The surface covered by the binder is a patch of β-strands and adjoining loops on a DUF3471 domain-containing protein from Hyphomicrobiales. The strands supply mostly nonpolar side chains, while the loops are richer in polar residues and glycine.

Target sequence: MGRHLLDSKNPLAEPPRERVAITLDPAIYDRYVGVYSLAPEFEIAITREGSSLFAQATGQGRQEIFAENDSQFFLKVVNAQLSFDVGADGRTTGMTLHQNGIDQRAPKVAP

The starting design is a helical minibinder of 71 residues: NEESEEEEELKLWQMIIELIQLYNAFRNNKGDKEEFRRQLEKVKRFVKKTGKASDVVRKIIRMFEKELAAL

Computed backbone of the complex, before any changes:
Amino acid sequence: MGRHLLDSKNPLAEPPRERVAITLDPAIYDRYVGVYSLAPEFEIAITREGSSLFAQATGQGRQEIFAENDSQFFLKVVNAQLSFDVGADGRTTGMTLHQNGIDQRAPKVAP
Amino acid sequence: NEESEEEEELKLWQMIIELIQLYNAFRNNKGDKEEFRRQLEKVKRFVKKTGKASDVVRKIIRMFEKELAAL
């Protein structure tokens, strides 16, 4: 958590540097497939189709997410990023949603 | 008109995520109940205006209404 984007005097503080998508080995994408809980009754499901990964929030349509690196992804349609938390054994334990300058951890609740 | 539906879905995503952020901050004594209440009302108005929220989204809204009332 930081204070910096609460400073509205700098509207150009970060003209968005366009995030650059990469393509990962599907086995890496499969590591992140699963269901993550952001709040009671509200989950984000991560699914893979071919070389694409998608996020679907409860009751909404799915949105494609794009890899920046092996464990960090972003949406193109809104300014939001997902970081997957990988344990020492290589298994995903949760993800963190980065939006509005706030990080929200969502534990993995199903594969 | 498919883009219009996509724009509504995007707005709903943003509004619900912000609602959850305010709920979590408020629940952890790091936020303002009034900010949460105002965001919940914005979501409710958006859903009524568009008329297209799924039953699941409506259940989530009712859950947050109950959470607000419990305080």

The target's strand residues here include Leu38, Ala39, Phe42, Ile44, Ala57, Leu97, Ile102 and Gln104, and its loops contribute Thr58 to Gly61 and Val77 to Asn79. All structures and outcomes below come from a structural model, so they are plausible predictions, untested by experiment. Each candidate is built from and compared with the reference, the best design up to that point.

## Candidate 1: position 56

What does Val56→Asp, in helix 3, do to the starting design?

Prediction: Computed binding is essentially unchanged. The starting design has no reliable placement on the target. Asp56 is modelled against the target's Thr58 and Gly59, but this contact brings no clear advantage, and the substitution is dropped.

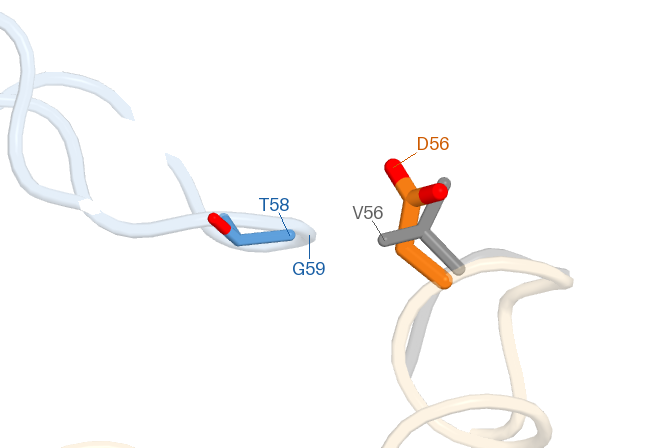
Val56→Asp beside target Thr58 and Gly59, with the old side chain gray, the new one orange and target residues blue. Dashes in these pictures mark polar contacts in a single prediction; some don't hold up in repeat predictions, and the text doesn't count them.

## Candidate 2: position 60

How does the binder respond to Ile60→Tyr, also in helix 3?

Prediction: The substitution is neutral in silico. With either the branched aliphatic side chain or the larger aromatic one, the binding arrangement is uncertain, leaving no contacts to interpret. Ile60 stays.

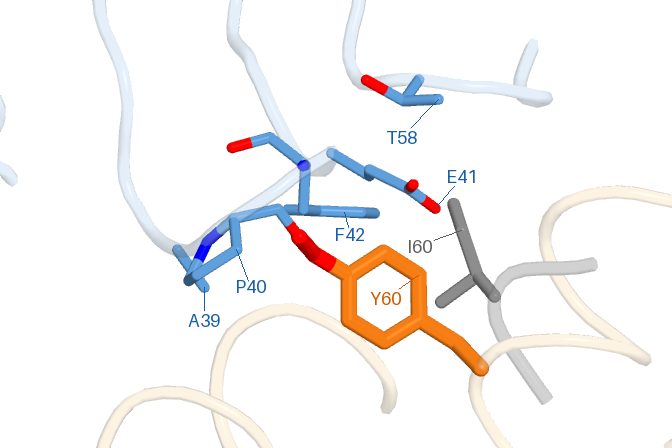
Ile60→Tyr near target Glu41, Phe42 and Thr58.

## Candidate 3: position 21

What follows from Gln21→Ile, which removes a polar amide from helix 1?

Prediction: The candidate performs about as well as the reference in silico. Ile21 lies against the target's Ile102 and Gln104, a reasonable setting for a nonpolar side chain, but that alone is not enough. It is not kept.

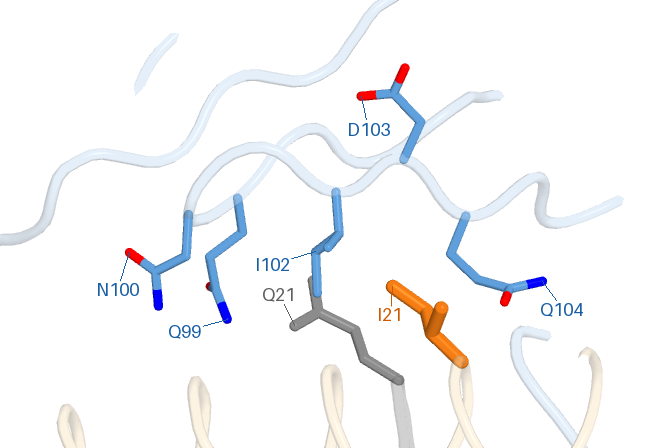
Gln21→Ile with target Ile102, Gln104 and their neighbors.

## Candidate 4: position 9

Does Glu9→Met, in helix 1, make a difference?

Prediction: No appreciable change in binding is expected. Exchanging the acid for a flexible nonpolar side chain leaves the binder's placement unresolved, and the starting design remains the reference.

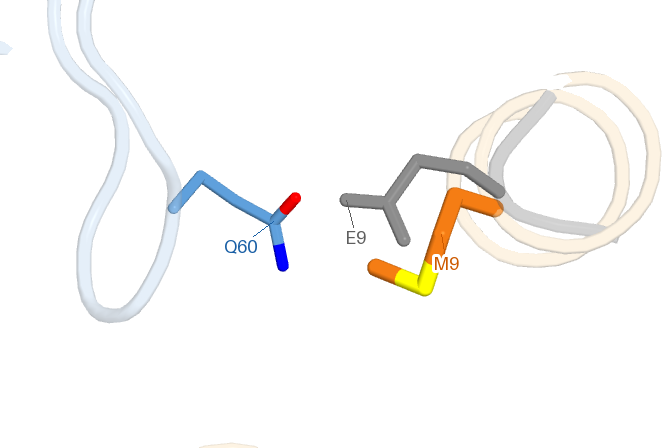
Glu9→Met near target Gln60, with the old binder superimposed on the new pose.

## Candidate 5: positions 17 and 21

What happens when helix 1 receives both Ile17→Ala and Gln21→Tyr?

Prediction: The pair is predicted to boost binding greatly. The previously unplaced binder now has defined contacts: Ala17 makes a backbone hydrogen bond to the target's Gln104, and Tyr21, one turn along, rests against target Ile102 and Gln104.

The small alanine may let the helix approach the strand while the broad tyrosine ring covers its side chains, although neither substitution can be credited separately. Both are carried forward in the new reference.

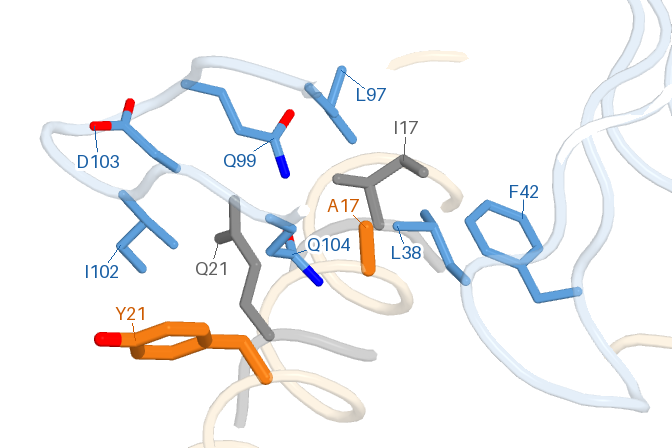
Ile17→Ala and Gln21→Tyr with target residues including Phe42, Leu97, Ile102 and Gln104.

## Candidate 6: positions 6 and 20

How do Glu6→Thr and Ile20→Glu fare together in helix 1?

Prediction: They are computed to be highly unfavorable, and the binder loses its defined placement. In the reference, Glu6 hydrogen-bonds to target Gln63 and lies against target Val77, while Ile20 meets target Ala39 and Phe42. Burying a carboxylate on that nonpolar spot would probably be costly, but shortening residue 6 could also contribute. Neither is kept.

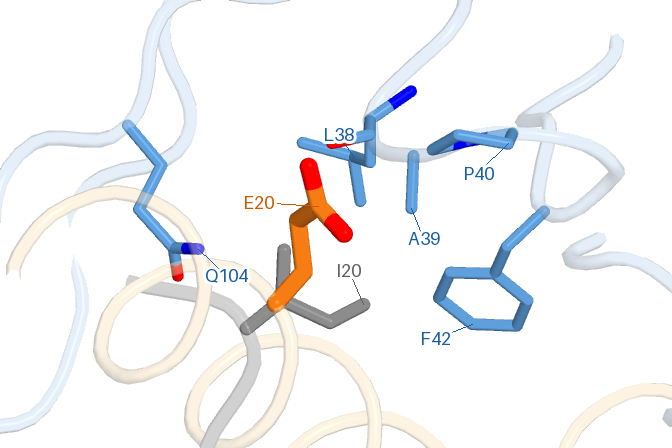
Ile20→Glu near target Leu38, Ala39 and Phe42.

## Candidate 7: position 9

What is the effect of Glu9→His?

Prediction: Histidine is predicted to diminish binding, so Glu9 stays. The glutamate only grazes the target's Gln60 and Gly61, and histidine grazes Gln60 alone. Elsewhere, binder Trp13 trades target Gln60 for Leu75, and binder Ile60 reaches target Phe42. The lost charge or this rearrangement may matter, but such faint contacts at position 9 do not settle the cause.

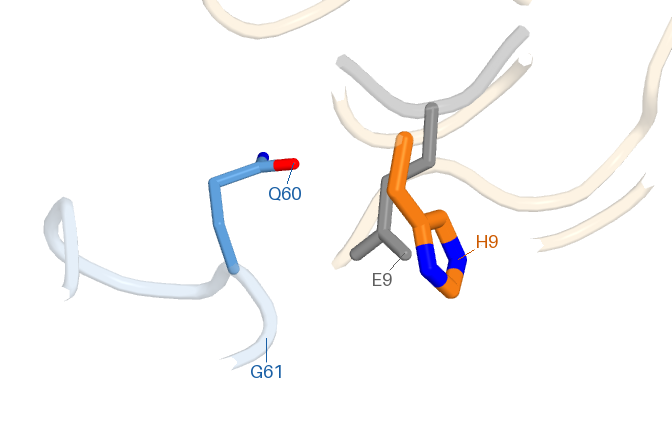
Glu9→His beside target Gln60 and Gly61.

## Candidate 8: position 54

What comes of adding a methyl group to a binder loop through Ser54→Thr?

Prediction: Modelled binding stays about level. Ser54 has no consistent partner on the target in this reference, and Thr54 just brushes target Gly59. The hydrogen bond from binder Glu6 to target Gln63 disappears at no evident cost. The reference keeps serine.

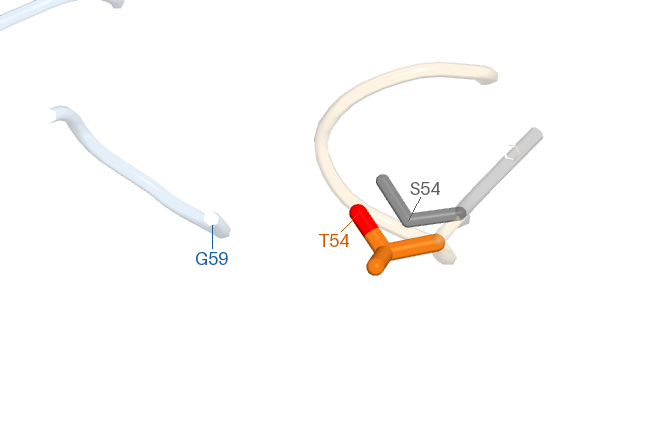
Ser54→Thr beside target Gly59.

## Candidate 9: positions 9 and 11

Glu9→Gln and Lys11→Val each remove a charge from helix 1; what is their combined effect?

Prediction: The candidate underperforms in silico and is set aside. As before, residue 9 skims the target's Gln60 and Gly61, and residue 11 skims its Val78.

The contact changes lie elsewhere. Binder Glu7 gains target Val77, binder Ser54 hydrogen-bonds to the backbone of target Gly59, binder Trp13 exchanges target Gln60 for Leu75, and binder Glu6 loses its bond to target Gln63. This mixed picture does not explain the decline or single out either substitution.

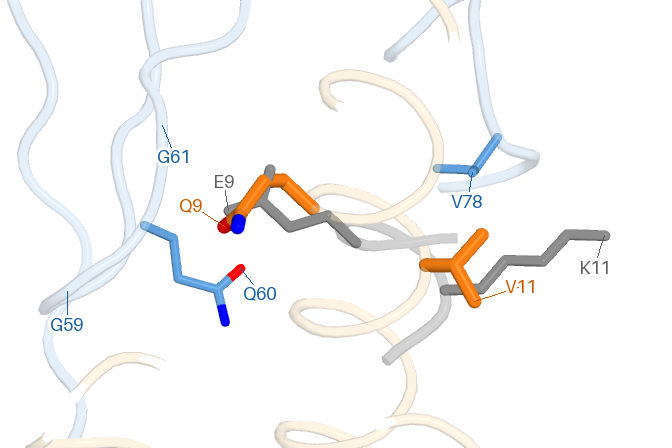
Glu9→Gln and Lys11→Val with target Gly59, Gln60, Gly61 and Val78.

## Candidate 10: positions 17 and 21

How does the interface respond to the larger side chains of Ala17→Lys and Tyr21→Trp?

Prediction: Binding is predicted to diminish sharply, and both are discarded. Ala17's backbone bond to target Gln104 and Tyr21's contacts with target Ile102 and Gln104 give way to an uncertain placement. A long, charged lysine may not fit where alanine sits close to the target, though the bulkier tryptophan could also be responsible.

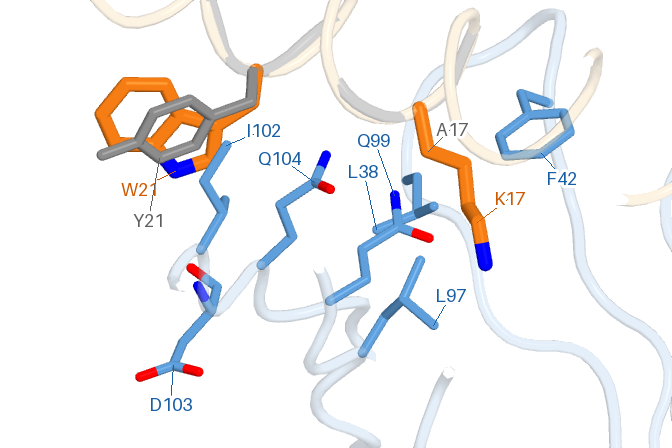
Ala17→Lys and Tyr21→Trp near target Leu97, Ile102 and Gln104, with the candidate overlaid on the reference pose.

## Candidate 11: positions 11 and 21

What results from combining Lys11→Glu with Tyr21→Arg?

Prediction: This pair underperforms by a wide margin in silico and is not kept. No dependable binding arrangement remains. Lys11 has only glancing contact with target Val78, whereas Tyr21 covers target Ile102 and Gln104, so replacing the ring with a charged group is the likelier cause. The charge reversal at position 11 cannot be excluded.

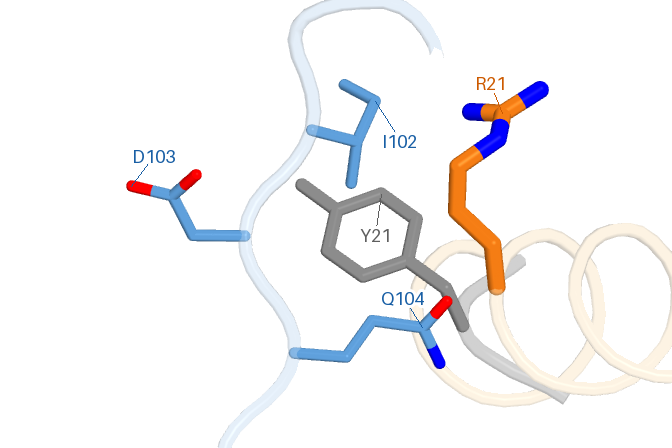
Tyr21→Arg with target Ile102, Asp103 and Gln104.

## Candidate 12: position 9

What does the shorter acid of Glu9→Asp do?

Prediction: It is computed to be neutral, and Glu9 stays. Light contact with the target loop becomes a backbone hydrogen bond to its Gln60. Binder Glu7, Leu10 and Trp13 gain target Val77, Leu75 and Ala55, respectively, while Trp13 leaves target Gln60 and binder Glu6 loses its bond to target Gln63. Set beside candidates 7 and 9, this suggests that negative charge matters more here than length.

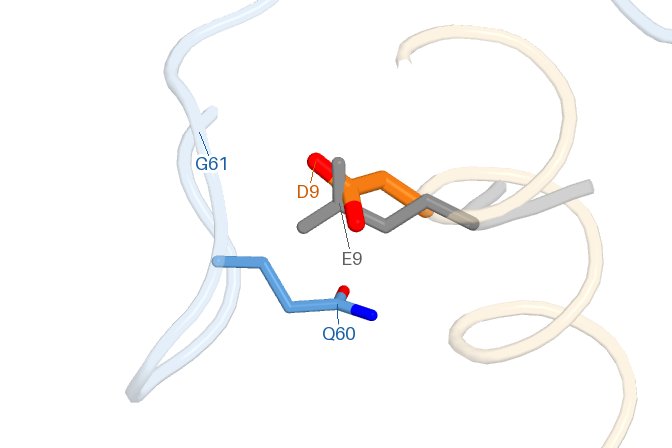
Glu9→Asp beside target Gln60 and Gly61.

## Candidate 13: position 6

How does Glu6→Tyr, early in helix 1, compare with the reference?

Prediction: Tyrosine is computed to be unfavorable and is dropped. Glu6 hydrogen-bonds to target Gln63 and leans on target Val77, but Tyr6 finds no lasting partner. Binder Ile60 gains target Phe42 without making up the difference. Since candidates 8 and 12 lose the same hydrogen bond harmlessly, the lost packing may be the greater cost.

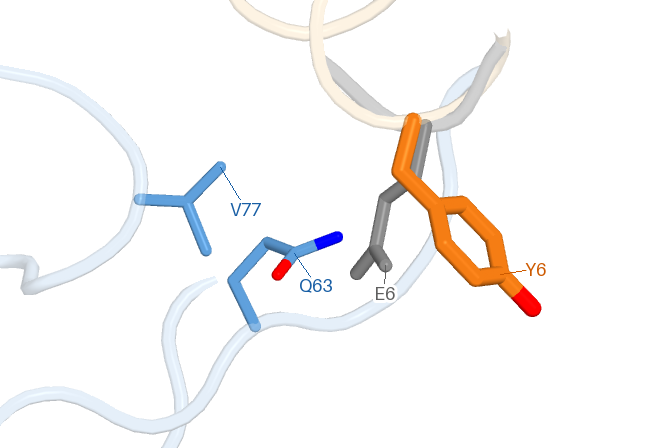
Glu6→Tyr with target Gln63 and Val77.

## Candidate 14: position 13

What happens when Trp13→Phe places a smaller aromatic group in the middle of helix 1?

Prediction: Phenylalanine is predicted to boost binding and joins the reference. Both side chains contact the target's Phe42 and Ala57. Tryptophan also touches the polar target loop residues Thr58 and Gln60, whereas phenylalanine reaches Ile44 and Leu97 on the target's strands. The compact hydrocarbon ring probably sits better among these nonpolar side chains.

Binder Ile60 also gains target Phe42, but that contact appears in candidates 7 and 13 too, making it a less convincing explanation.

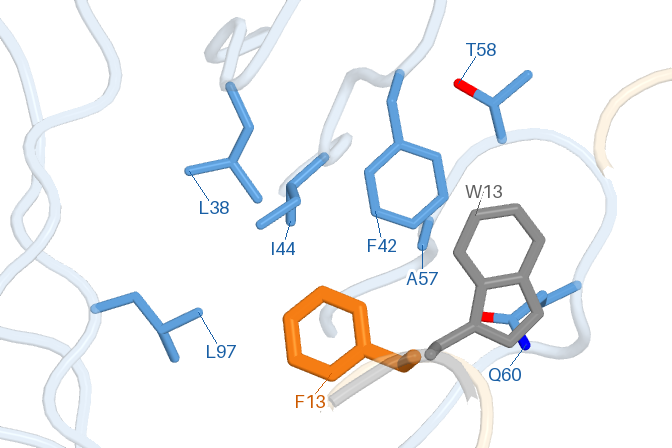
Trp13→Phe among target Phe42, Ile44, Ala57, Thr58, Gln60 and Leu97.

## Candidate 15: position 20

What is the effect of trimming one carbon through Ile20→Val?

Prediction: The candidate outperforms the reference in silico and takes its place. Valine touches the same target residues as isoleucine: Leu38, Ala39 and Phe42. The differences appear in binder helix 3, where Val56 and Val57 gain target Gly59 and Ile60 moves from target Phe42 to Thr58. A smaller, still nonpolar side chain may allow that helix to settle against the target loop.

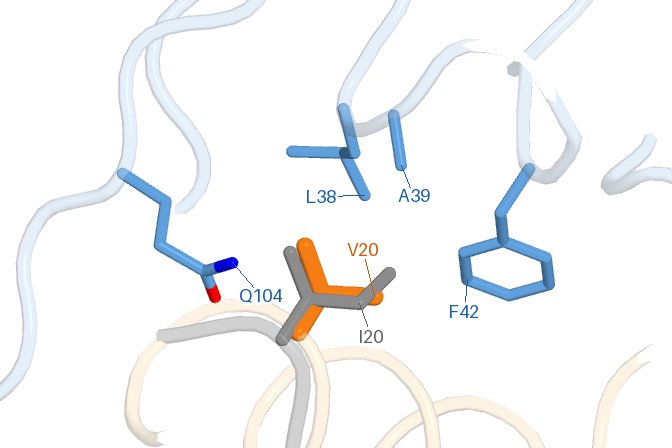
Ile20→Val with target Leu38, Ala39, Phe42 and Gln104.

## Candidate 16: position 54

How does Ser54→Thr fare with Phe13 and Val20 in the binder?

Prediction: Here it is computed to be strongly unfavorable, and serine stays. In this reference Ser54 hydrogen-bonds to the backbone of target Gly59, which threonine merely brushes. Binder Val57, Ile60 and Met63 also lose target Gly59, Thr58 and Glu41, respectively. The extra methyl may disturb a close fit that the reference for candidate 8 lacks.

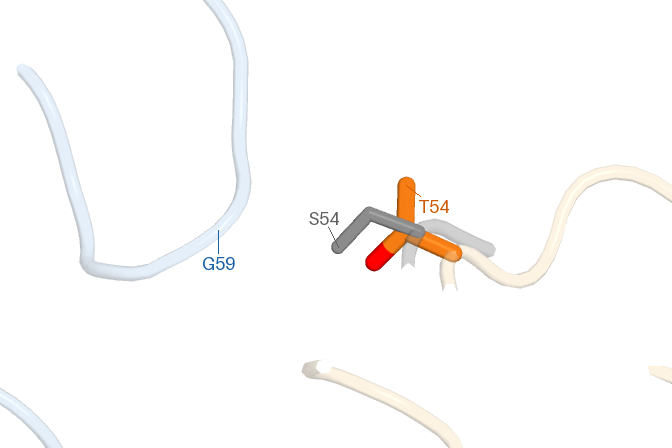
Ser54→Thr next to target Gly59.

## Candidate 17: positions 54 and 60

What if Ser54→Thr comes together with Ile60→Leu?

Prediction: The pair roughly matches the reference in silico and is not adopted. Thr54 retains the hydrogen bond to the backbone of target Gly59 and nestles against that residue. Leu60 contacts target Glu41 and Phe42 in place of Thr58, and binder Asn24 gains a hydrogen bond to the backbone of target Leu38.

Only Leu60 distinguishes this design from candidate 16, so it offsets threonine's computed penalty, perhaps because its different branching lets the loop reseat.

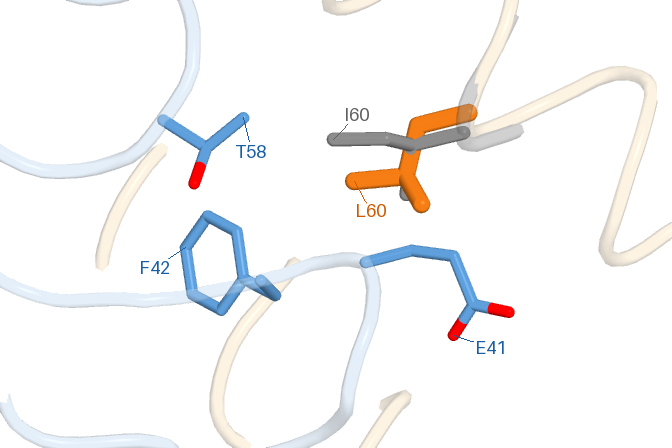
Ile60→Leu with target Glu41, Phe42 and Thr58.

## Candidate 18: position 14

What follows when Gln14→Leu makes this helix 1 position nonpolar?

Prediction: Expected binding hardly changes, so Gln14 stays. Glutamine lies against the target's Val78 and Gln99, hydrogen-bonding to Gln99 and to the backbone of target Asn79. Leucine gives up those bonds but extends the packing to target Ala80 and Leu97, while binder Tyr21 gains a backbone hydrogen bond to target Gln104. The new contacts appear to balance the lost ones.

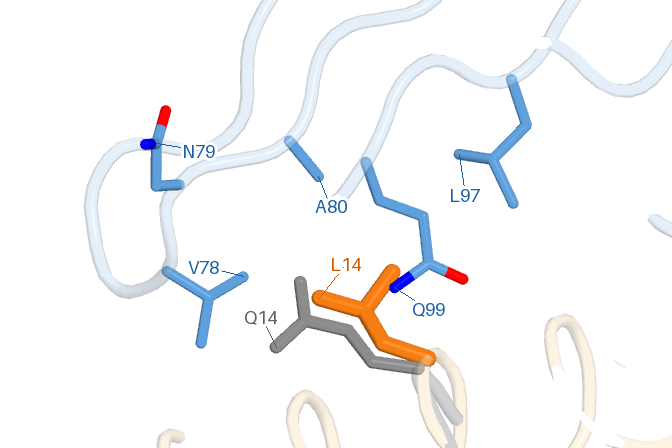
Gln14→Leu among target Val78, Asn79, Ala80, Leu97 and Gln99.

## Candidate 19: position 9

What does Glu9→Gln do on its own?

Prediction: The amide is predicted to diminish binding and is not kept. Like Glu9 in this reference, Gln9 contacts target Gln60, makes a backbone hydrogen bond to it and bonds to the backbone of target Gly61. It even adds packing against Gly61, so the contacts do not explain the loss. A preference for negative charge once the binder is docked would fit the histidine, aspartate and glutamine results; the neutral methionine result comes from a design with no settled placement.

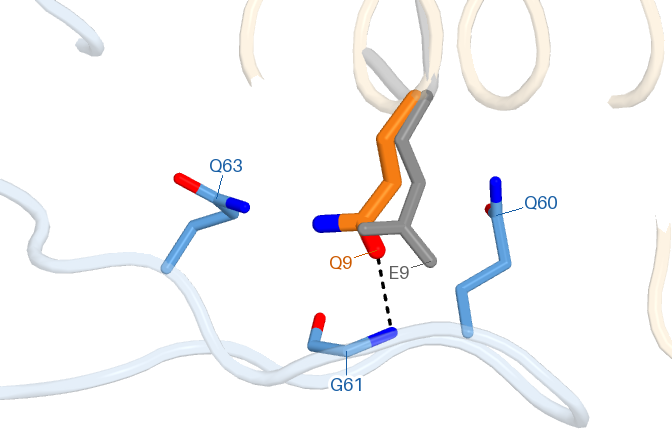
Glu9→Gln with target Gln60, Gly61 and Gln63.

## The resulting design

The best design overall is candidate 15: NEESEEEEELKLFQMIAELVYLYNAFRNNKGDKEEFRRQLEKVKRFVKKTGKASDVVRKIIRMFEKELAAL

It carries Trp13→Phe, Ile17→Ala, Ile20→Val and Gln21→Tyr, all on one face of helix 1. It far outperforms the starting design in silico, and its interface is modelled with confidence.

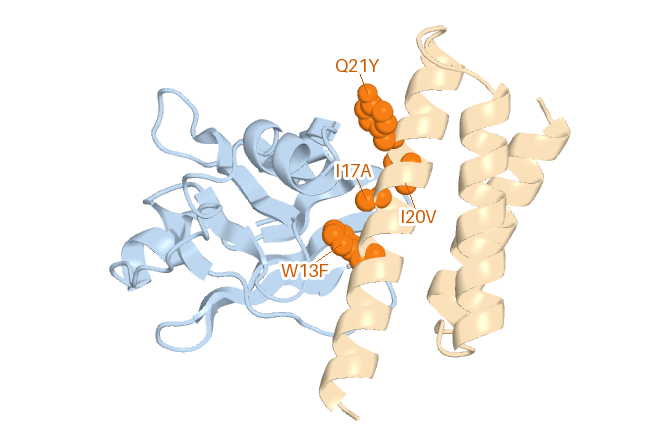
The whole final complex, with the target pale blue, the binder pale orange and side chains that differ from the start as orange spheres.

## What this target wants from a binder

The predictions favor a helix that lays compact nonpolar side chains across the target's strands. Binder Phe13 fits among target Phe42, Ile44, Ala57 and Leu97, and binder Val20 meets target Leu38, Ala39 and Phe42. The binder's small Ala17 and aromatic Tyr21 are favored as a pair beside target Ile102 and Gln104.

Around this core, the predictions favor glutamate at binder position 6 and an acid at position 9, while position 14 accepts either hydrogen-bonding glutamine or nonpolar leucine. The binder's Ser54, Val56, Val57 and Ile60 hold the target loop at Thr58 and Gly59.

The computed outcomes argue against tyrosine at binder position 6, histidine or glutamine at 9, a return to bulkier residues at 13 or 20, and threonine at 54 in the final interface unless Leu60 accompanies it. They also discourage charges at 17, 20 and 21, though each of these appears only alongside a second substitution.